The target is NADH:ubiquinone oxidoreductase subunit AB1b, a mitochondrial acyl carrier protein from a bony vertebrate. Its site is a largely acidic surface of helices and loops, with hydrophobic side chains among the charges. The binder is an antibody Fv. All structures and outcomes here are computed, and none has been measured.

Target sequence: MCRKIPSVGVLCRQYGDLPPLTLETIKERVMYVLKLYDKINPEKLQTSSHFMKDLGLDSLDQVEIIMAMEDEFGFEIPDAEAEKLMTPEEIVQYIADKKDVYE

Starting binder: VH: EVQLQQSGAELVKPGASVKLSCKASGYEKDIRKAHWVKQRPGQGLEWIGLIYLAIGLTYYNEKFKTRATLTVDKSSSTAYMQLSSLTSEDSAVYYCARRLGGGGSRNAFVWGTGTTVTVSS VL: QIVLTQSPALMAASPGEKVTITCSVSSSDSDSYVHWYQQKSETSPKPWIYGTSNLASGVPIRFSGSGSGTSYSLTISSLEAEDAATYYCQQRYGTERTFGGGTKLEIK

A model of the two together, with the target as the first chain:
Amino acid sequence: MCRKIPSVGVLCRQYGDLPPLTLETIKERVMYVLKLYDKINPEKLQTSSHFMKDLGLDSLDQVEIIMAMEDEFGFEIPDAEAEKLMTPEEIVQYIADKKDVYE
Amino acid sequence: EVQLQQSGAELVKPGASVKLSCKASGYEKDIRKAHWVKQRPGQGLEWIGLIYLAIGLTYYNEKFKTRATLTVDKSSSTAYMQLSSLTSEDSAVYYCARRLGGGGSRNAFVWGTGTTVTVSS
Amino acid sequence: QIVLTQSPALMAASPGEKVTITCSVSSSDSDSYVHWYQQKSETSPKPWIYGTSNLASGVPIRFSGSGSGTSYSLTISSLEAEDAATYYCQQRYGTERTFGGGTKLEIK
């Protein structure tokens, strides 16, 4: 990941510089993306935090989060499966299952 | 229906920079994510990159990462792409595209009208 | 890097004929999908088929998509004159979106 000059207001992420997939690196990447989400207070974010009940997000926010995860991990999540992912740990487990990561 | 309105044609000299804009209109006006795609005359489509406003991340095709800069102005709901150090190979139509959150064909692109950039000496 | 190879690059067919356009992907993921776009001269591409087999809004039912793994296709069951266009397949690899080189379909 690279950081653009502060005047542009965004961080740059380069594909291919990311660590190998393990349960720990999946968790680190999921939490990193969520902490950057403009409506999430990073100090209140835990892996068990429910997006709607605990973080006050709505269903559109949940869709945006799932889309961000699709882009971070580079695959598409079908709508029926995506709508069930309401916590960071559920997202981590889903990605681990899809990528055959067990450790 | 969401419409993606792009800025007008640009005629520029080699070595210059260009900044193209893409503004959403219609009933889902907030721009949250924008892809940019290049099409040279008579040729196929080449993805340039993606800016993701909600998380503040930008992703680039390796070929463009040193010359392209993607930004969003949230107050005007406008996405921008700046391309620097232009050469004749940059003469192309540039499209913005996006996926809207919720409903419809979530995984399909809605394409903007395109901006023609002509680089000539 | 992923390469999408479309075949044929150019073809012509008569109205009423069945047309099949193929898209080969150099590497596959078990969760991969291919999307198709139609582009007519001097216009923006339009979504045509998404998620390999789903027709975009307004696409005639004579179009269909299929495939898995490294091999995908777009089929027109009975060609009509308005179907003359260039068709592109597209797939995600990581964060990048890669397009096929296109298939230009002309009417005889």

Numbering runs sequentially along each chain instead of following an antibody scheme. Binder residues are marked VH or VL, and unmarked residues belong to the target. Each variant is made from the best design so far and compared with it.

Q: VH G56 and VL S32 make no steady target contact, while VL Y33 rests on E76. Is a variant with VH G56L, VL S32N and VL Y33Q predicted to out-bind the starting design?

A: Yes, by a large margin, and all three substitutions carry forward. VH L56, in CDR-H2, packs against P6 and forms a backbone hydrogen bond with L36. VL Q33 hydrogen-bonds to E76, while VL N32 stays free. Better anchoring of CDR-H2 may help, though no substitution is tested alone.

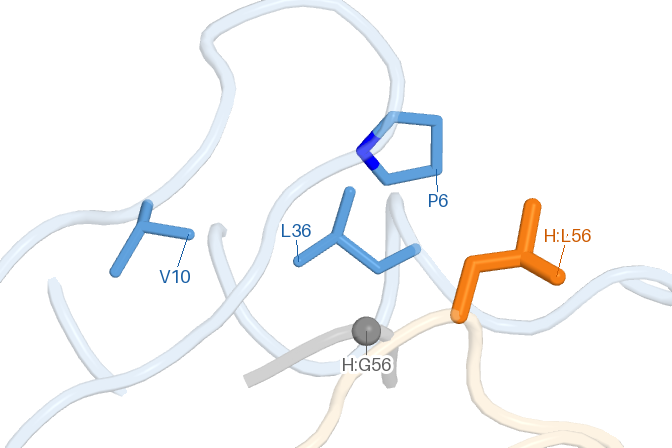
VH G56L with P6, V10 and L36; close-ups show the old side chain gray, the new one orange and target residues blue. Dashes in these pictures mark polar contacts in a single prediction; the text goes by what most predictions agree on, which may be fewer bonds.

Q: VH A54 touches Y37 and bonds through its backbone to D38 and E64. VL G94 grazes Y15, D71 and G74. Is a colleague right that VH A54N with VL G94Y should bind more poorly?

A: No, predicted binding improves, and both carry forward. VH N54 keeps those contacts and adds a side-chain hydrogen bond to E64. VL Y94 lies against L18, E72, F73 and G74. An amide donor suits a carboxylate, and a ring covers surface that glycine cannot, so either could contribute.

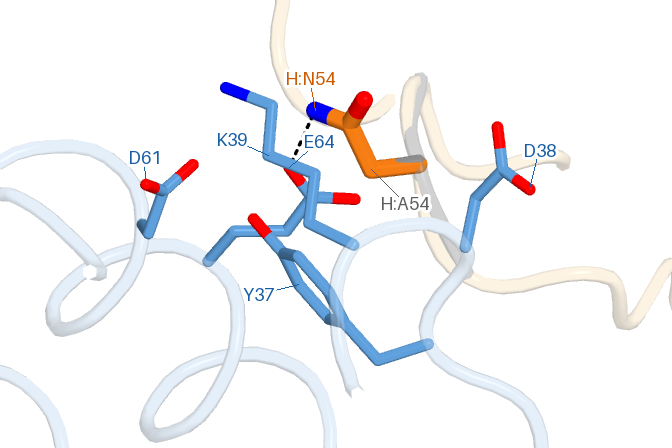
VH A54N with Y37, D38, K39, D61 and E64.

Q: VH K33 touches M67 and pairs with D71, and VH I55 contacts L36, Y37 and E64. VL D31 bonds to the E76 backbone, and VL Y93 touches Y15. Would you expect VH K33N, VH I55M, VL D31F and VL Y93A to loosen the hold?

A: No, the modelled hold is about the same, so none is kept. The VH K33 salt bridge goes, but VH M55 reaches I65 and A68, and VL F31 meets F75 and K98. New packing may offset lost polar contacts.

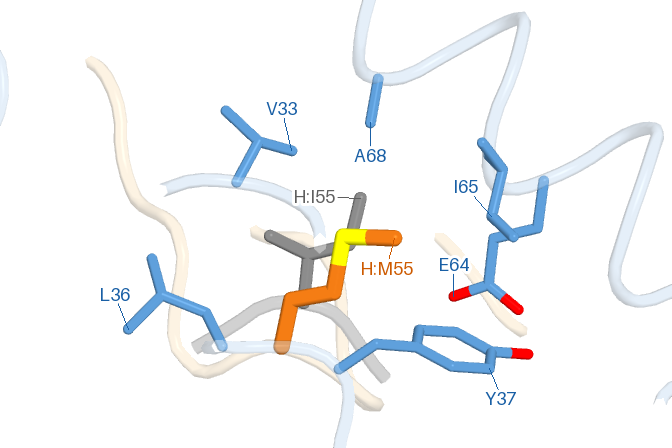
VH I55M with V33, L36, Y37, E64, I65 and A68.

Q: VH N54 engages Y37, D38 and E64, VL D31 bonds to E76, and VL E96 bonds to M1 and Y15. What would you anticipate from VH N54G, VL D31T and VL E96P?

A: A large predicted decline, with a shifted pose. VH G54 retains only backbone bonds, VL T31 just brushes G74, and VL P96 has no steady partner. Losing hydrogen bonds in three loops is a plausible cause.

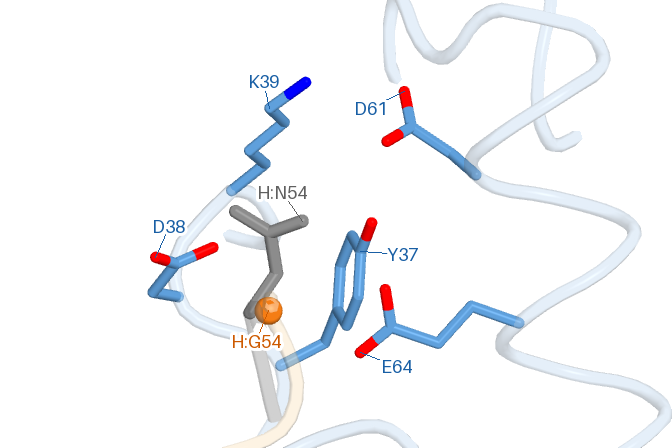
VH N54G with Y37, D38, K39, D61 and E64.

Q: VH R32, in CDR-H1, pairs with D61 and E64, bonds to Y37 and touches L60 and M67. VH Y59 touches M1 and R3, and the VH S105 backbone bonds to E76. Do VH R32S, Y59F and S105N strengthen predicted binding?

A: No, it becomes much weaker. VH S32 touches only E64, VH F59 moves to D71 and E72, and VH N105 loses contact. The two missing salt bridges are the likeliest cost, since serine is short and uncharged.

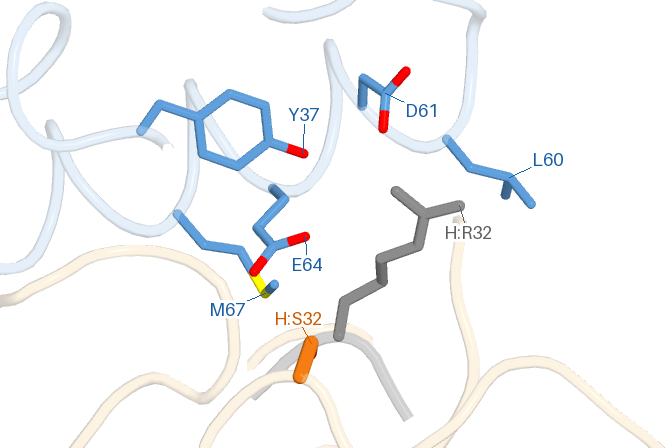
VH R32S with Y37, L60, D61, E64 and M67.

Q: VH L50 grazes D71, VH N54 donates a hydrogen bond to E64, and VL D31 bonds to E76. Can a variant with VH L50I, VH N54E and VL D31S out-bind the best design so far?

A: No, it is predicted to fall far short. No reliable pose emerges, so its contacts are unknown. Glutamate at VH 54 would put negative charge beside D38 and E64, where repulsion seems likely.

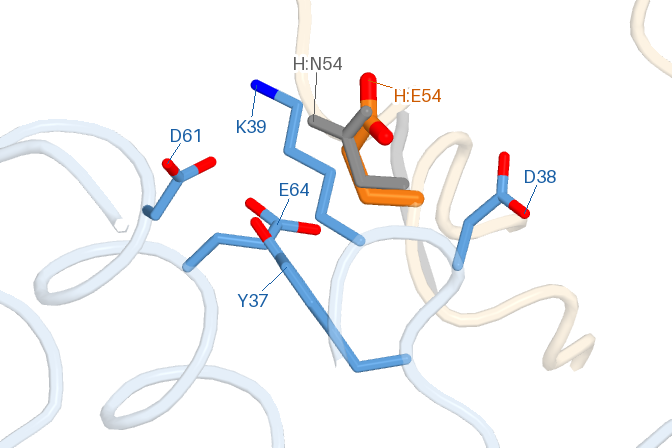
VH N54E with Y37, D38, K39, D61 and E64.

Q: VH L56 contacts P6, L36 and D38. In CDR-H3, VH R99 touches M67 and pairs with E70, while VH R106 grazes E76. Would VH L56W, R99S and R106E bind more poorly, as a colleague suspects?

A: Yes, far more poorly in the prediction. The binder sits differently, and none of the new residues holds a steady contact. Trading two arginines for a serine and an acid probably suits this negative surface badly, and tryptophan's bulk may add to the cost.

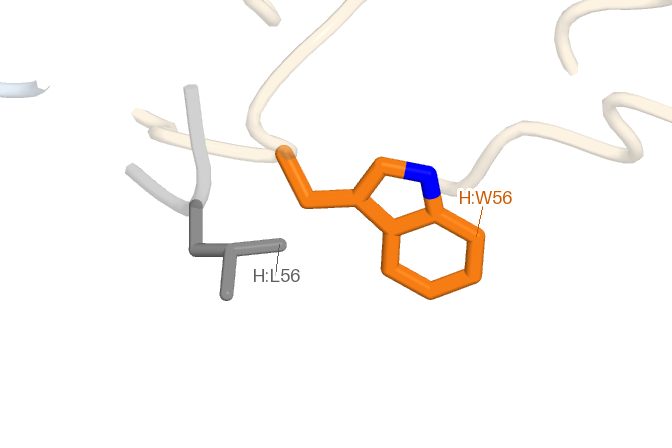
VH L56W in an overlay of the two binders, with no target residue near enough to draw.

Q: VH Y52 rests on A68 and bonds to D71, and VH Y59 touches M1 and R3. VL R92 bonds to the E70 backbone and touches F75. Would you expect VH Y52W, VH Y59R and VL R92Y to loosen the hold?

A: Yes, the predicted hold loosens greatly, and the binder finds no dependable placement. Tryptophan lacks the hydroxyl that can bond to D71, and CDR-L3 loses a cation near several acids, but the causes cannot be separated.

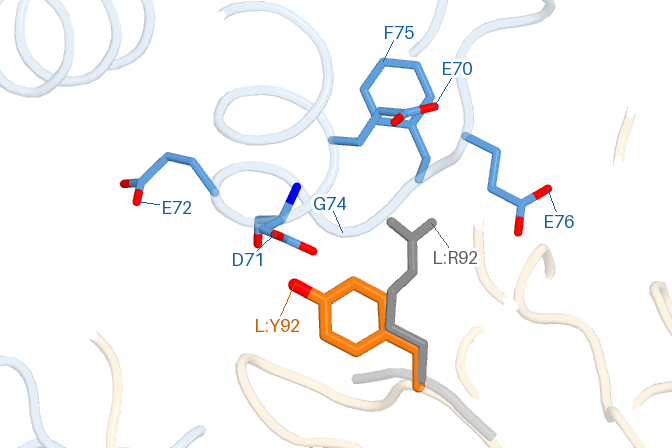
VL R92Y, overlaid on the earlier design, with E70, D71, E72, G74, F75 and E76.

Q: VH R32 and VH N54 both grip E64, VH Y59 touches M1 and R3, and VL R92 contacts E70 and F75. What would you anticipate from VH R32E, VH N54T, VH Y59D and VL R92L?

A: A steep decline in predicted binding, with no trustworthy pose. Two positive charges leave and two negative ones arrive. Repulsion probably matters, especially with VH E32 replacing the partner of D61 and E64.

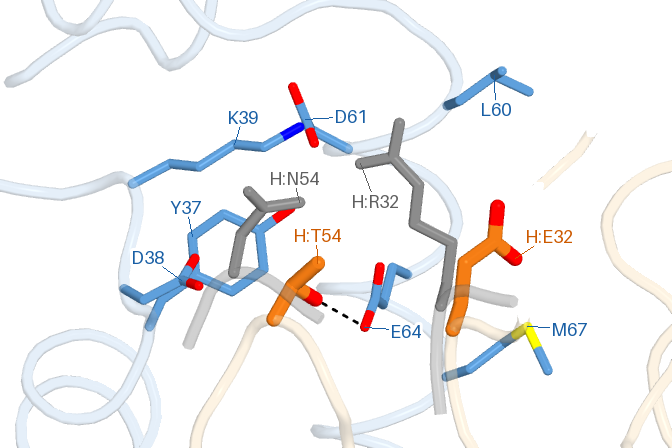
VH R32E and N54T with Y37, D38, K39, L60, D61, E64 and M67.

Q: VH Y59 lies against M1 and R3, while VL D31 and VL R92 bond to the backbones of E76 and E70. Do VH Y59R, VL D31N and VL R92S strengthen predicted binding?

A: No, it weakens sharply, and the pose changes. VH R59 finds Y15 and the D71 backbone, but VL N31 loses contact and VL S92 only skims E76. Net charge becomes more positive here, which suggests that where a cation sits matters more than the total.

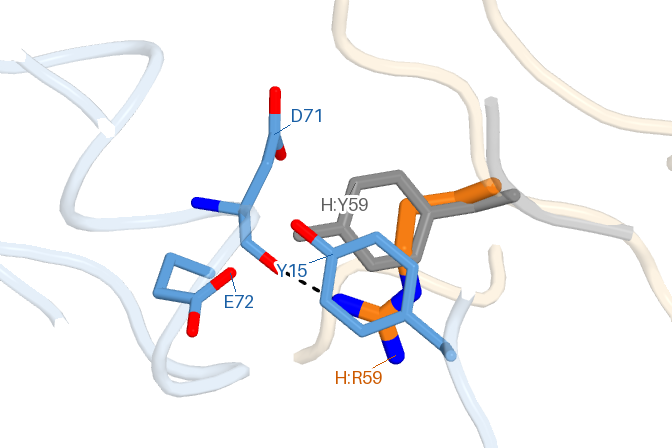
VH Y59R in an overlay of the two binders, with Y15, D71 and E72.

Q: VH K33 touches M67 and pairs with D71, and VH L57 touches R3 and L36. VL Q33 bonds to E76, and VL T95 touches D71. Can VH K33V, VH L57I, VL Q33Y and VL T95Y out-bind the best design so far?

A: Yes, predicted binding improves, and all four carry forward. VH V33 keeps the M67 contact, while VH R99 takes over the salt bridge to D71. VH I57 sits on the target's V33 and L36, the restored VL Y33 packs against E76, and VL Y95 meets D71. Better hydrophobic fit may explain the gain, with the lysine's charge apparently dispensable.

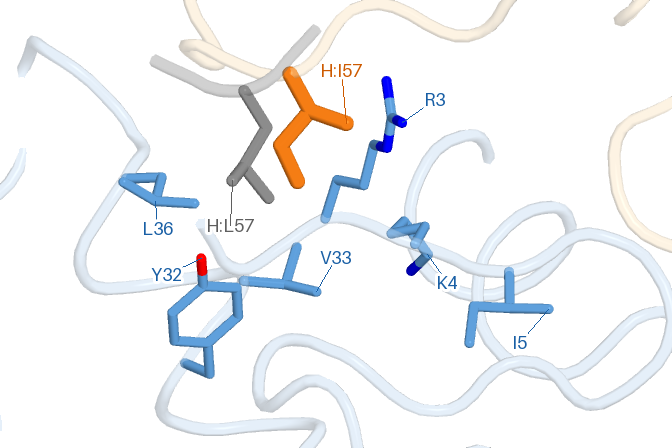
VH L57I with the target's R3, K4, I5, Y32, V33 and L36.

Q: VH R99 and VL R97 both pair with D71, VL Y95 packs against it, and VL Y94 covers G74. Is a colleague right that VH R99D, VL Y94E, VL Y95F and VL R97Y should bind more poorly?

A: Yes, the predicted loss is large, and no convincing pose remains. Both of D71's salt-bridge partners disappear as two acids arrive, probably turning attraction into repulsion.

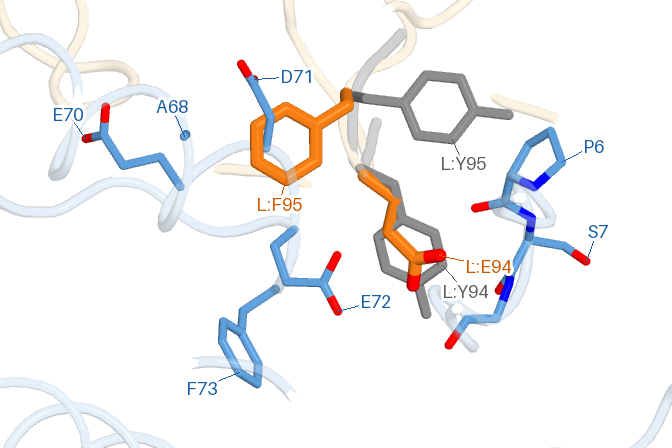
VL Y94E and Y95F, overlaid on the earlier design, with P6, S7, V8, A68 and E70 through F73.

Q: VH D30 has no steady contact, VH R32 pairs with D61 and E64, VH L56 bonds to L36, and VH G101 grazes M67. Would you expect VH D30F, R32K, L56M and G101V to loosen the hold?

A: No, the computed hold is essentially unchanged, and none is kept. VH K32 preserves both salt bridges, suggesting that lysine can stand in for arginine. VH F30 reaches L60, VH M56 packs against V10 and L36, and VH V101 meets V63. Lost VH G104 backbone bonds may cancel these additions.

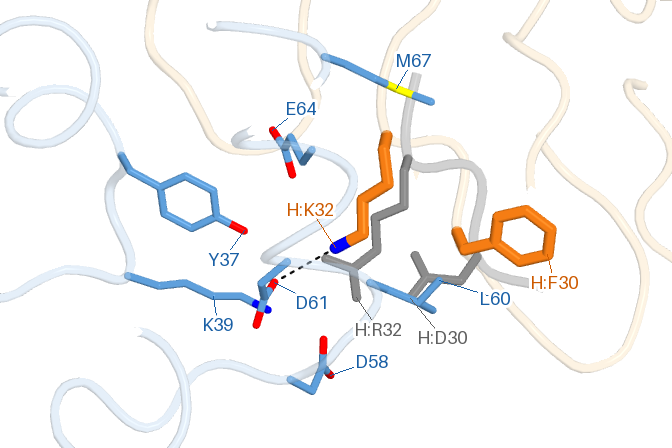
VH R32K and D30F with Y37, K39, D58, L60, D61, E64 and M67.

Q: VH Y52 lies across E64, M67 and A68 and bonds to D71, which VH Y59 also touches. What would you anticipate from VH Y52K and Y59V?

A: A large predicted decline, and the pose moves. VH K52 gains a salt bridge to D71 but loses the ring's packing, and VH V59 has no steady contact. One extra ion pair apparently cannot replace two aromatic surfaces.

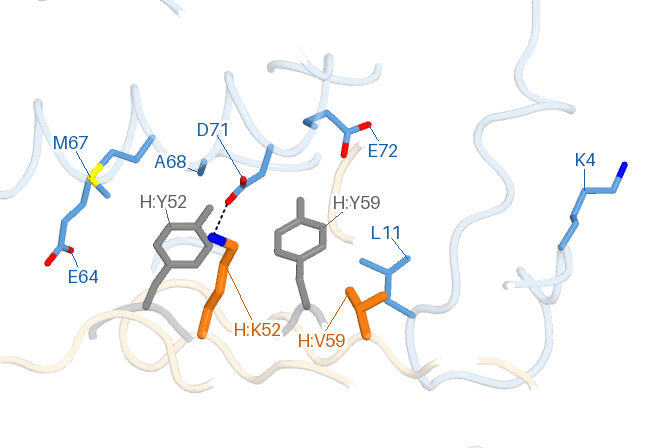
VH Y52K and Y59V with K4, L11, E64, M67, A68, D71 and E72.

Q: The VH G104 backbone bonds to E70 and I77, while VH A108 has no steady partner. Do VH G104D and A108S strengthen predicted binding?

A: No, it stays about the same, and neither is kept. VH D104 gives up those bonds and only brushes D79, while VH S108 remains free. New contacts to E76 from VH N107 and VL H35 may compensate, suggesting an adaptable CDR-H3 tip.

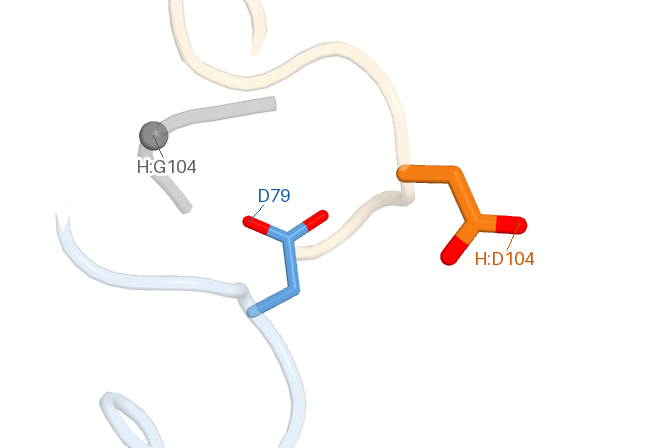
VH G104D in an overlay of the two binders, with D79.

Q: VH R32 pairs with D61 and E64, VH I55 touches L36, Y37 and E64, and VH N107 bonds to E70. Can VH R32H, I55A and N107R out-bind the best design so far?

A: No, it falls short in the prediction, and the pose shifts. VH H32 only skims E64, VH A55 keeps just Y37, and VH R107 grazes I77 and P78. Histidine, shorter and mostly neutral, probably cannot replace the cation, and alanine offers less packing.

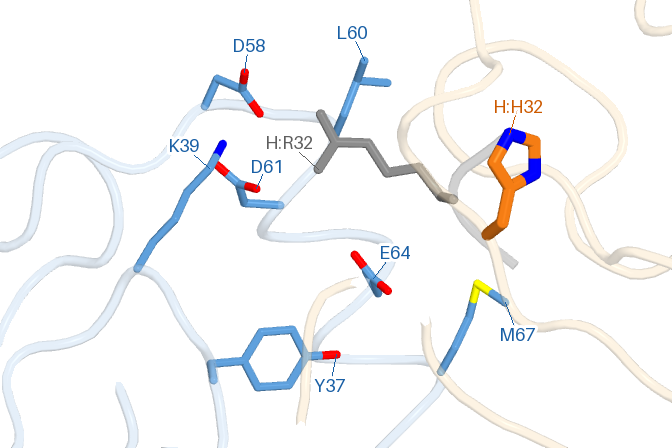
VH R32H with Y37, K39, D58, L60, D61, E64 and M67.

Q: VH N54 engages Y37, D38 and E64, and VL N32 grazes G74 through E76. VL Y94 covers G74, and VL E96 now has no steady contact. Would VH N54G, VL N32S, VL Y94E and VL E96P bind more poorly, as a colleague thinks?

A: Yes, predicted binding is far weaker, with a displaced pose. VH G54 keeps only backbone bonds, VL S32 and VL E94 lose contact, and VL P96 touches Y15. Losing the amide and the ring may be responsible, but both variants with VH N54G also carry VL E96P, so proline remains a suspect.

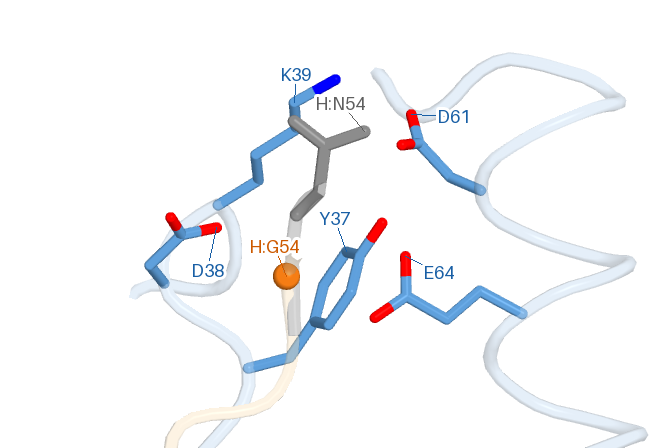
VH N54G with Y37, D38, K39, D61 and E64.

Q: VH E28 and I31, in CDR-H1, make no steady target contact. Would you expect VH E28T and I31L to loosen the hold?

A: No, the predicted hold is comparable, and neither is kept. The new residues also stay clear of the target, which probably explains the tie despite some rearranged CDR-H3 contacts.

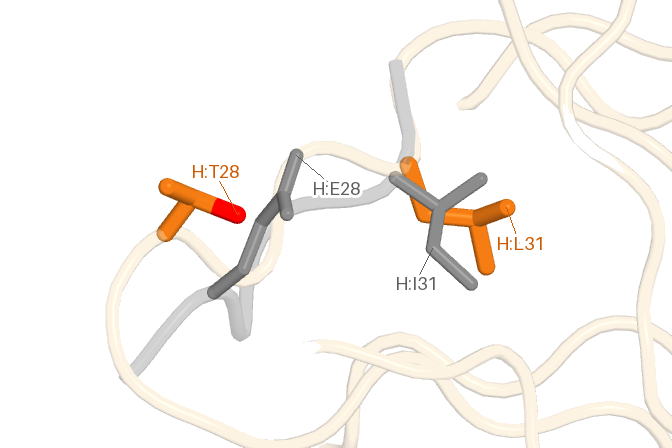
VH E28T and I31L, with no target residue near enough to draw.

The best design overall is predicted to bind far better than the start, with a confidently modelled interface. It carries VH K33V, A54N, G56L and L57I, plus VL S32N, G94Y and T95Y.

Final binder: VH: EVQLQQSGAELVKPGASVKLSCKASGYEKDIRVAHWVKQRPGQGLEWIGLIYLNILITYYNEKFKTRATLTVDKSSSTAYMQLSSLTSEDSAVYYCARRLGGGGSRNAFVWGTGTTVTVSS VL: QIVLTQSPALMAASPGEKVTITCSVSSSDSDNYVHWYQQKSETSPKPWIYGTSNLASGVPIRFSGSGSGTSYSLTISSLEAEDAATYYCQQRYYYERTFGGGTKLEIK

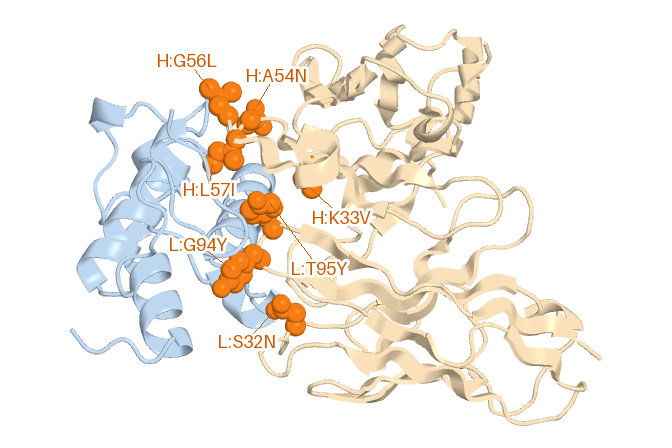
The final complex, with the target pale blue, the binder pale orange and side chains that differ from the start as orange spheres.

Because substitutions come in groups, the preference at any one position is an inference. The predictions favor well-placed cations: arginine or lysine at VH 32 for D61 and E64, and arginines at VH 99, VL 92 and VL 97 around D71. They also favor a CDR-H2 fitted closely to the target's V33 and L36 through D38. That means a neutral hydrogen-bond donor such as asparagine at VH 54, facing E64, and sizeable aliphatic side chains at VH 55 through 57.

Valine suffices at VH 33 against M67. Tyrosines are favored at VH 52, across E64, M67 and A68, and at VH 59, VL 94 and VL 95, around D71 and G74. VH 28, 31 and 108 and the CDR-H3 tip look tolerant. The predictions argue against placing acids near E64 or D71, removing the arginines that serve them without replacing the charge in place, and trading well-packed rings for extra charge.